Biochemist: This site on bacterial 50S ribosomal protein L15 mixes charged side chains with hydrophobic ones, so an antibody has to cover greasy surface while compensating any charge it takes out of water. Here are the sequences.

Target: MPKRGFTNINRKEYAVVNLDALNRFEDGTEVTPELLIETGVVSNEKAGVKVLAKGKVEKKLTVKAHKFSSAAKEAIEAAGGQTEVI

Starting antibody Fv: VH: EVQLVQSGAEVKKPGSSVKVSCKASGYFVSRAYISWVRQAPGQGLEWMGEISLKYGNPYYAQKFQGRVTITADESTSTAYMELSSLRSEDTAVYYCARFHRKLRVIFYWGQGTLVTVSS VL: NFMLTQPHSVSESPGKTVTISCTRSSGSIGDNDVQWYQQRPGSAPTTVIYRNTRRPSGVPDRFSGSIDSSSNSASLTISGLKTEDEADYYCQSSDSSLDVEVFGGGTKLTVL

This is the structural model for those sequences.
Amino acid sequence: MPKRGFTNINRKEYAVVNLDALNRFEDGTEVTPELLIETGVVSNEKAGVKVLAKGKVEKKLTVKAHKFSSAAKEAIEAAGGQTEVI
Amino acid sequence: EVQLVQSGAEVKKPGSSVKVSCKASGYFVSRAYISWVRQAPGQGLEWMGEISLKYGNPYYAQKFQGRVTITADESTSTAYMELSSLRSEDTAVYYCARFHRKLRVIFYWGQGTLVTVSS
Amino acid sequence: NFMLTQPHSVSESPGKTVTISCTRSSGSIGDNDVQWYQQRPGSAPTTVIYRNTRRPSGVPDRFSGSIDSSSNSASLTISGLKTEDEADYYCQSSDSSLDVEVFGGGTKLTVL
Repeated sequence: MPKRGFTNINRKEYAVVNLDALNRFEDGTEVTPELLIETGVVSNEKAGVKVLAKGKVEKKLTVKAHKFSSAAKEAIEAAGGQTEVI
Repeated sequence: EVQLVQSGAEVKKPGSSVKVSCKASGYFVSRAYISWVRQAPGQGLEWMGEISLKYGNPYYAQKFQGRVTITADESTSTAYMELSSLRSEDTAVYYCARFHRKLRVIFYWGQGTLVTVSS
Repeated sequence: NFMLTQPHSVSESPGKTVTISCTRSSGSIGDNDVQWYQQRPGSAPTTVIYRNTRRPSGVPDRFSGSIDSSSNSASLTISGLKTEDEADYYCQSSDSSLDVEVFGGGTKLTVL
């Protein structure tokens, strides 16, 4: 019975970054997982960085992350920014 | 962006001291650690020590204990490395680097400062 | 504290795969994460692997890192070698009991 010794290996746990956290960056900033770690927005990147649509982004940013929700991608682009899945 | 800008190249005589500055700018958080790493010509990277910009508590490699002094000025986001009793073997490029203490990794390096020790 | 030993040089042809080893002299390689830095001539180092296996953004996926507990070593593997990969490579780990950083001696990679 291996269930006791296993975490479900298909379940990835992402470091969540909400849109409102991105407003600390100035327009034109390239936001990467390394910058998010450096600034303390992310303390543990886990399986990677996932951007979710909670809050609003008011800055024009290029955001590089491992995952985006559809709503987060749309919001970043509507603010004049760009998204890139890495 | 995160930037580390170092003071310019220096030419020193044996027995003297050198003090290299490293100014951190951009999205650099108050808990930043600055490490000092040197590289003699044709040689590898050699860790010298590090300091917290906020708390000012330096750590030194044993090899440099007693000759190196690392300090920080939080108000200017600047770290300093002073190496005394210079010898020709201290000729090297001296790098400062933003050391992420939790991940124990460097993502950002200064441009390097060449220190030449010659008579 | 411990030492990290790397081969002095390795060489391989474009398109091939090279592996650079980093052997820890005392204690376990698994006790502290291993980072890898690339340094091209005249430039400051850049990070290609951190936390044993992770790539920073912008580093091609042909760069990979691994740990081997049985040989007490870490490895950087570069597949599909390109001439631009010709550089010096350094491993780094921490001695967290002494709060010091340890660099390997470096490996010169030549792409022929």

Structural biologist: All the structures and binding outcomes here are computed rather than measured. Numbering runs sequentially along each chain. H: and L: mark the antibody's heavy and light chains, and unprefixed residues belong to the target.

Biochemist: With the starting design as the current lead, what does L:p.Pro56Lys/L:p.Ser57Lys do in CDR-L2?

Structural biologist: It ranks lower. L:Pro56 originally rests against Glu34, and L:Ser57 hydrogen-bonds to it through both backbone and side chain. Lysines might seem suited to a glutamate, but this design has no reliable placement, perhaps because long, flexible side chains cannot reproduce that close fit.

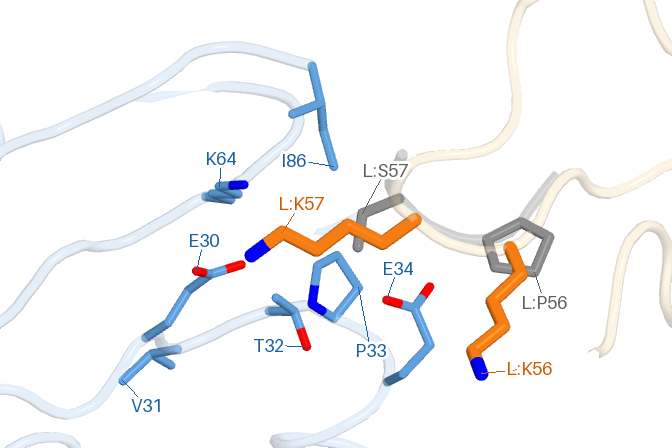
L:p.Pro56Lys/L:p.Ser57Lys is overlaid on the earlier pose near Glu34, with old side chains gray, new ones orange and target residues blue. In every panel, a dashed line is a polar contact in that particular model; the discussion ignores those that don't recur across predictions.

Biochemist: And H:p.Phe28Ala/H:p.His100Asn/H:p.Arg101Lys?

Structural biologist: That is a poorer predicted binder. In CDR-H3, H:His100 packs against Ile37 and hydrogen-bonds to its backbone, whereas H:Phe28 only grazes Glu38 and H:Arg101 has no steady partner. Losing the histidine is a plausible cause, but the new pose is uncertain and the changes come together.

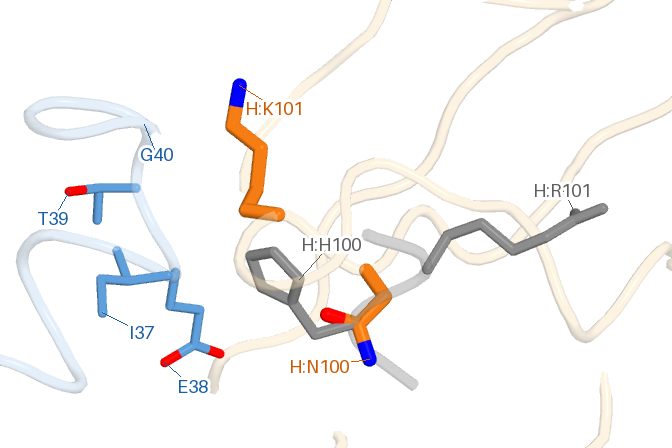
H:p.His100Asn/H:p.Arg101Lys is shown beside Ile37 and Glu38.

Biochemist: How about H:p.Phe28Ile/H:p.His100Arg/H:p.Leu103Met?

Structural biologist: It ranks about level, so the current lead stays. Arginine preserves histidine's contacts with Ile37, methionine covers Ile37 as leucine does, and isoleucine still just brushes Glu38. New contacts elsewhere, including a salt bridge from L:Arg51 to Glu45, bring no net advantage.

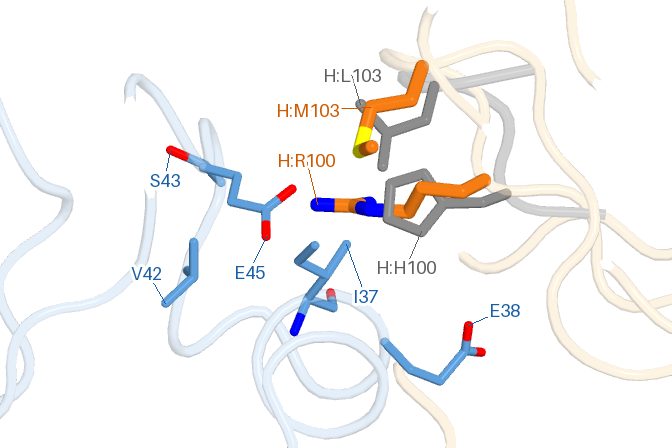
H:p.His100Arg/H:p.Leu103Met appears with Ile37, Glu38 and Glu45.

Biochemist: What happens with H:p.Arg98Phe/H:p.Lys102Ile/L:p.Ser57Ile?

Structural biologist: The design ranks lower, with no dependable pose. H:Lys102 hardly reaches Ser43, but H:Arg98 forms a salt bridge with Glu38, and the L:Ser57 hydroxyl bonds to Glu34. Hydrophobic replacements probably leave those carboxylates short of partners.

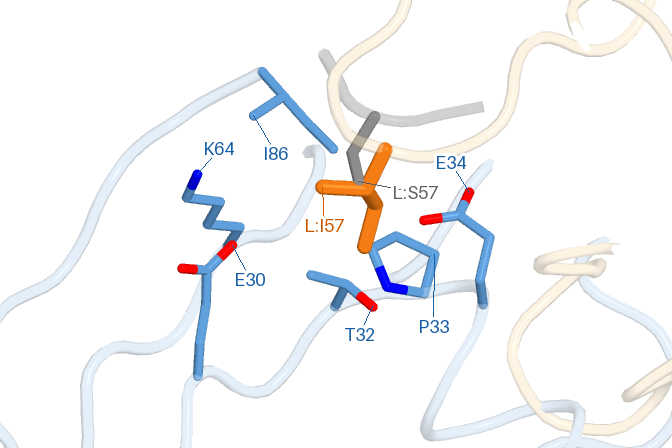
L:p.Ser57Ile is laid onto the earlier pose near Thr32 and Glu34.

Biochemist: And H:p.Tyr27Val/L:p.Ser57Phe?

Structural biologist: This pair gives a poorer predicted binder. H:Tyr27 in CDR-H1 lies against Phe25, Leu35 and Thr39 and hydrogen-bonds to the Glu26 backbone. Valine lacks that reach, and both changes remove a hydroxyl. Either could explain why the antibody's position becomes uncertain.

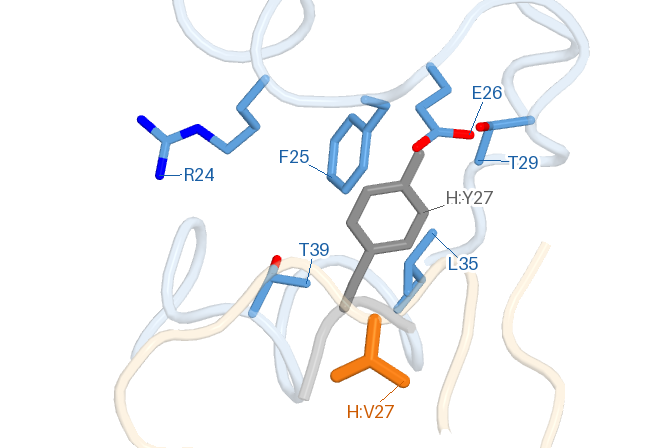
H:p.Tyr27Val is shown among Phe25, Glu26, Leu35 and Thr39.

Biochemist: Where does H:p.Val29Ser/L:p.Tyr50Asn/L:p.Arg54Phe rank?

Structural biologist: Lower than the current lead. H:Val29 touches Thr39, the framework residue L:Tyr50 hydrogen-bonds to Glu45, and L:Arg54 pairs with Glu45 while bonding to the Lys46 backbone. The altered antibody finds no convincing pose, possibly because the network around Glu45 is dismantled.

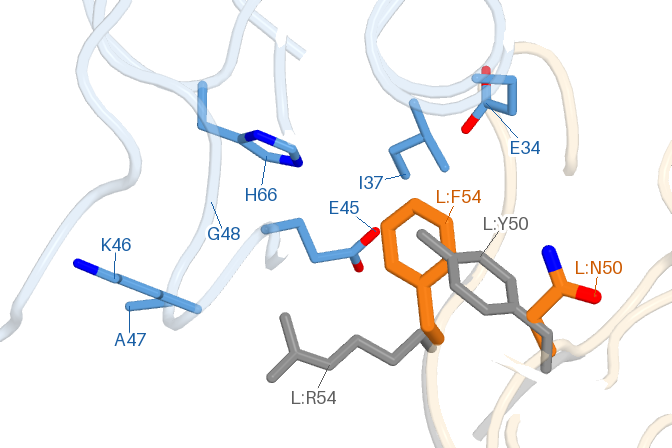
L:p.Tyr50Asn/L:p.Arg54Phe is overlaid on the earlier pose beside Glu45 and Lys46.

Biochemist: What about H:p.Phe28Ala/H:p.Arg31Lys/L:p.Pro56Phe?

Structural biologist: It is a far better predicted binder and becomes the current lead. H:Ala28 takes over from H:Val29 against Thr39, while H:Lys31, like the arginine, has no steady contact. L:Phe56 replaces proline against Glu34, L:Tyr50 now packs and hydrogen-bonds there too, and H:His100 reaches Glu38. The broad ring may cover Glu34's methylene groups better, though this design alone cannot apportion credit.

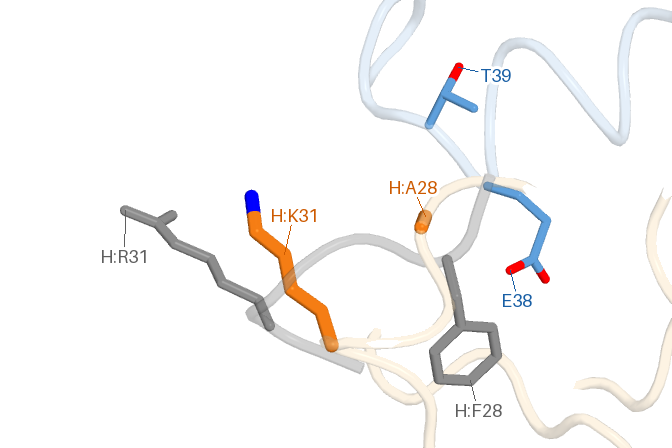
H:p.Phe28Ala/H:p.Arg31Lys appears with Glu38 and Thr39.

Biochemist: On that background, what does H:p.Asn57Lys/L:p.Thr53Ile do?

Structural biologist: It ranks higher, and both changes carry forward. Neither position, in CDR-H2 and CDR-L2 respectively, contacts the target steadily before or after. H:Leu103 and L:Arg51 gain packing against Asn44, but the contacts offer no direct explanation.

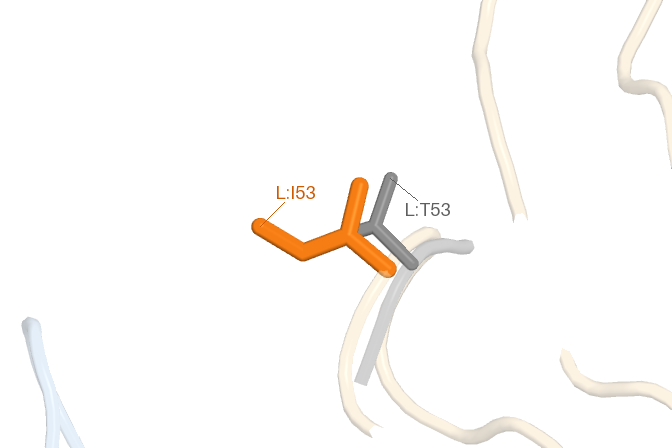
L:p.Thr53Ile is shown with no target residue near enough to draw.

Biochemist: And L:p.Phe56Leu?

Structural biologist: That ranks far lower. Leucine still touches Glu34, but L:Tyr50 leaves Glu34 for Glu45, and H:Leu103 loses Asn44. This isolated change shows that the phenylalanine matters, perhaps because its ring helps organize the neighboring contacts.

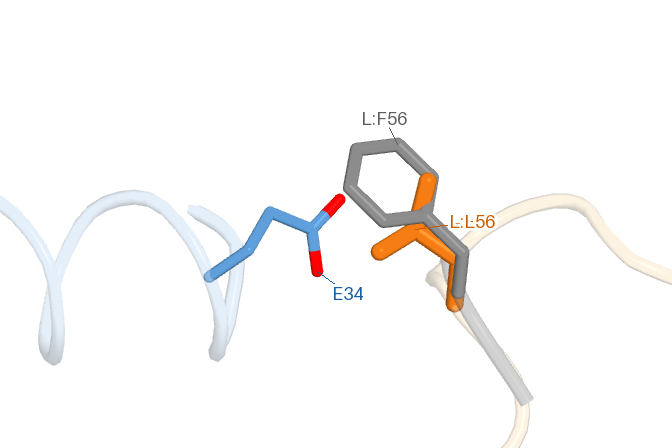
L:p.Phe56Leu is shown against Glu34.

Biochemist: How does H:p.His100Leu/H:p.Tyr108Lys fare?

Structural biologist: It is a much poorer predicted binder. Leucine keeps histidine's contact with Glu38 but loses Ile37, and lysine gives up tyrosine's packing against Glu38. The pose shifts, bringing the backbones of H:Arg101 and H:Lys102 to Glu38 while H:Tyr27 loses its hydrogen bonds to Glu26 and Thr29. The original rings may help keep the heavy chain in register.

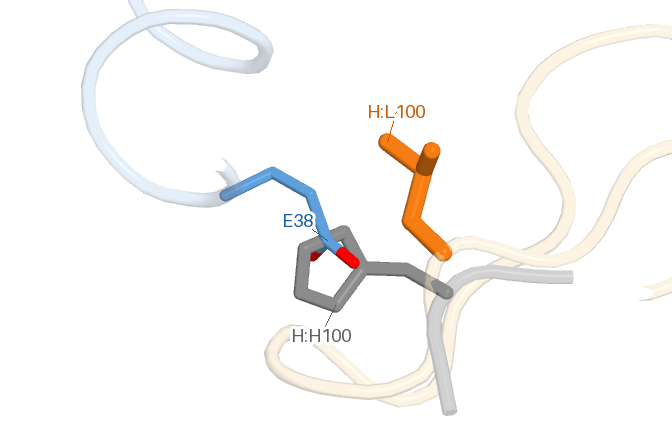
H:p.His100Leu appears near Glu38, with the old binder laid onto the new pose.

Biochemist: What about H:p.Arg98Leu?

Structural biologist: The design ranks far lower. Leucine packs against Glu38 but cannot form arginine's salt bridge, and packing is also lost between H:Leu103 and Ile37 and between L:Arg51 and Glu45. Covering this carboxylate without balancing its charge appears costly.

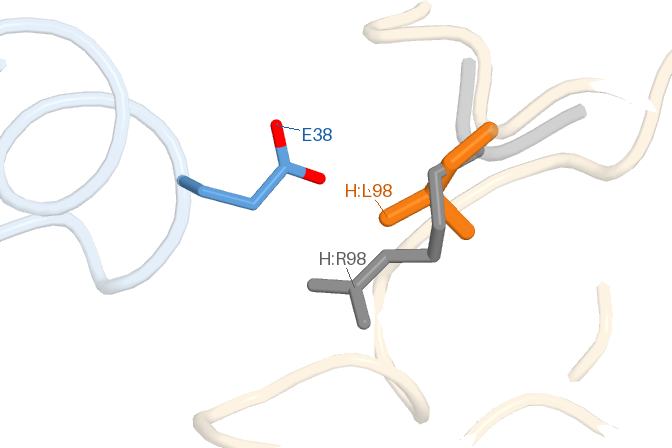
H:p.Arg98Leu is shown beside Glu38.

Biochemist: And H:p.Tyr108Val/L:p.Arg55Tyr?

Structural biologist: A far poorer predicted binder results, with no trustworthy placement. H:Tyr108 lies against Glu38, whereas L:Arg55 only skims Glu34. Valine may be too short to replace the ring, although the light-chain change could also contribute.

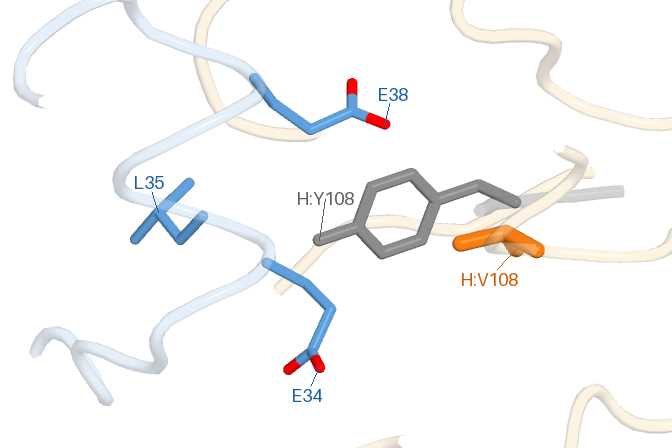
H:p.Tyr108Val appears with Glu34, Leu35 and Glu38.

Biochemist: What does H:p.Arg98Glu do?

Structural biologist: It ranks far lower, and the pose is unresolved. The salt-bridge partner of Glu38 becomes a like charge, which should repel it. Together with the leucine and phenylalanine designs, this suggests a need for positive charge here.

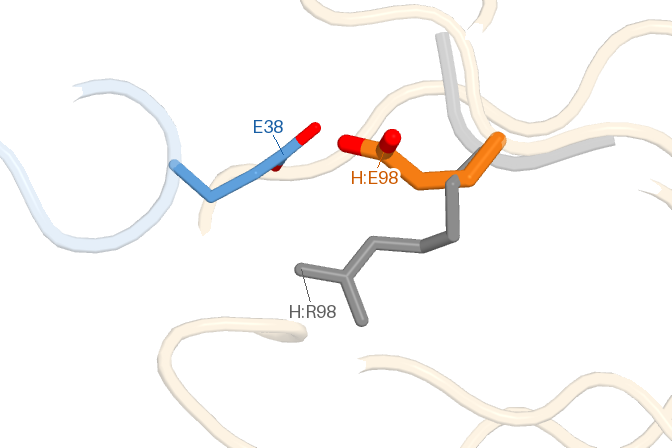
H:p.Arg98Glu is laid onto the earlier pose beside Glu38.

Biochemist: How about L:p.Tyr50His/L:p.Arg54Phe/L:p.Phe56Met?

Structural biologist: That is a much poorer predicted binder. In the current lead, L:Tyr50 and L:Phe56 meet Glu34, while L:Arg54 lies against Glu45 and hydrogen-bonds to His66 and the backbones of Lys46 and Ala47. A phenylalanine side chain cannot supply those bonds, but with simultaneous changes and no reliable pose, the causes cannot be separated.

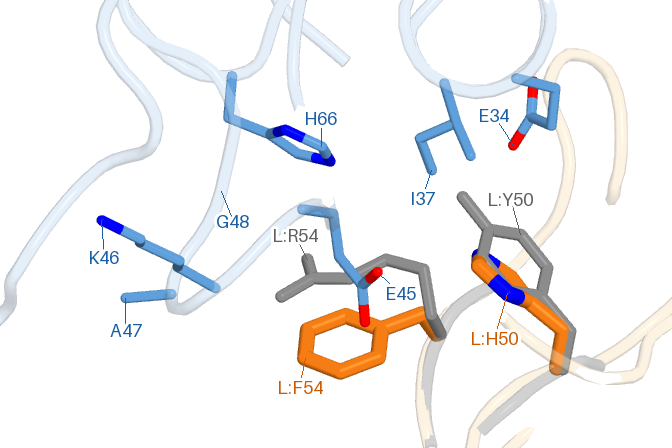
L:p.Tyr50His/L:p.Arg54Phe is overlaid on the earlier pose near Glu34, Glu45 and His66.

Biochemist: And L:p.Ser57Asn?

Structural biologist: It ranks far lower. Packing against Thr32 and the backbone bond to Glu34 survive, but the side chain now hydrogen-bonds to Lys64 instead of Glu34. Contacts around Asn44 and Glu45 also rearrange. The longer amide seems unable to stand in for a short hydroxyl at that carboxylate.

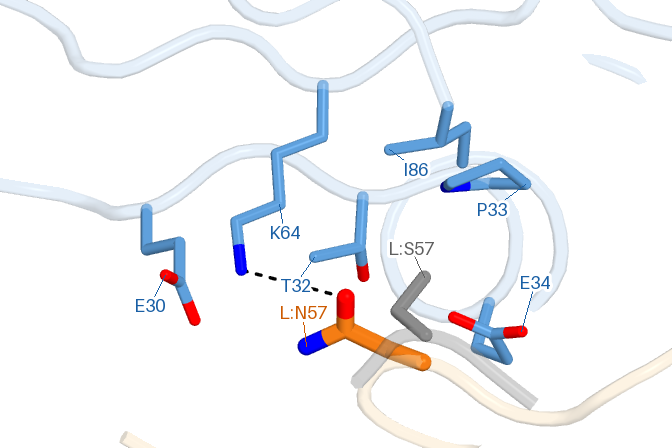
L:p.Ser57Asn is shown with Thr32, Glu34 and Lys64.

Biochemist: What about L:p.Ser57Thr?

Structural biologist: It is a better predicted binder and becomes the current lead. Threonine keeps serine's hydrogen bonds to Glu34 and its contact with Thr32, and adds packing against Lys64 and Ile86, although H:Leu103 loses Ile37. The extra methyl probably fills spare room while leaving the hydroxyl in place.

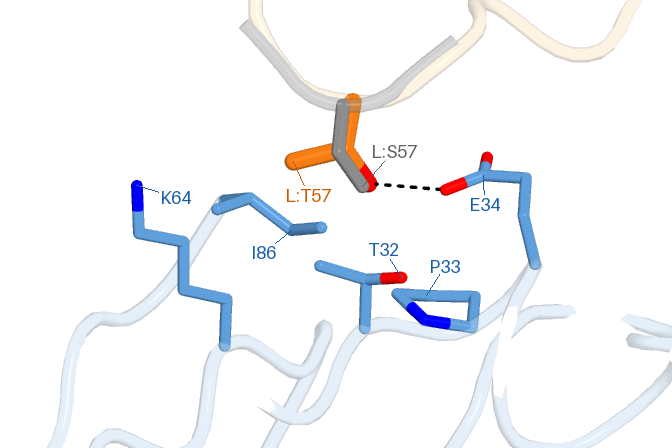
L:p.Ser57Thr appears among Thr32, Glu34, Lys64 and Ile86.

Biochemist: Which design is best overall?

Structural biologist: That one, carrying H:p.Phe28Ala/H:p.Arg31Lys/H:p.Asn57Lys/L:p.Thr53Ile/L:p.Pro56Phe/L:p.Ser57Thr. It ranks far higher than the start and has a confidently predicted interface, in which L:Ile53 also touches Phe6 and L:Asn52 bonds to the Gly5 backbone.

Final sequence: VH: EVQLVQSGAEVKKPGSSVKVSCKASGYAVSKAYISWVRQAPGQGLEWMGEISLKYGKPYYAQKFQGRVTITADESTSTAYMELSSLRSEDTAVYYCARFHRKLRVIFYWGQGTLVTVSS VL: NFMLTQPHSVSESPGKTVTISCTRSSGSIGDNDVQWYQQRPGSAPTTVIYRNIRRFTGVPDRFSGSIDSSSNSASLTISGLKTEDEADYYCQSSDSSLDVEVFGGGTKLTVL

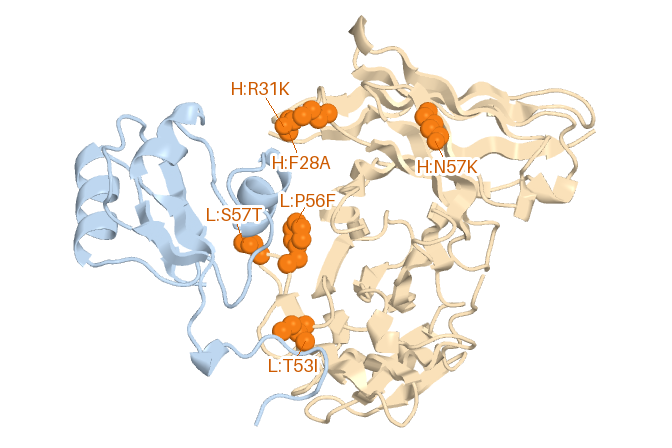
The final complex shows the target in pale blue, the binder in pale orange and the changed side chains as orange spheres.

Biochemist: So what does this target want from a binder?

Structural biologist: The predictions favor giving its helical glutamates both a polar partner and aromatic cover. For Glu38, that means the positive charge of H:Arg98 with H:Tyr108 alongside. For Glu34, it means L:Phe56, L:Tyr50 and a small hydroxyl side chain at L:57, preferably threonine. Single changes give the firmest evidence at H:98, L:56 and L:57.

Around these, the favored design keeps L:Arg51 and L:Arg54 at Glu45 and its loop, H:Tyr27 on the Phe25 and Leu35 patch, and H:His100 against Ile37, where arginine also seems tolerated. The predictions argue against neutralizing or reversing the charge at H:98, trading the contacting rings at H:27, H:108 or L:56 for aliphatic side chains, and replacing the L:57 hydroxyl with a longer or purely hydrophobic group.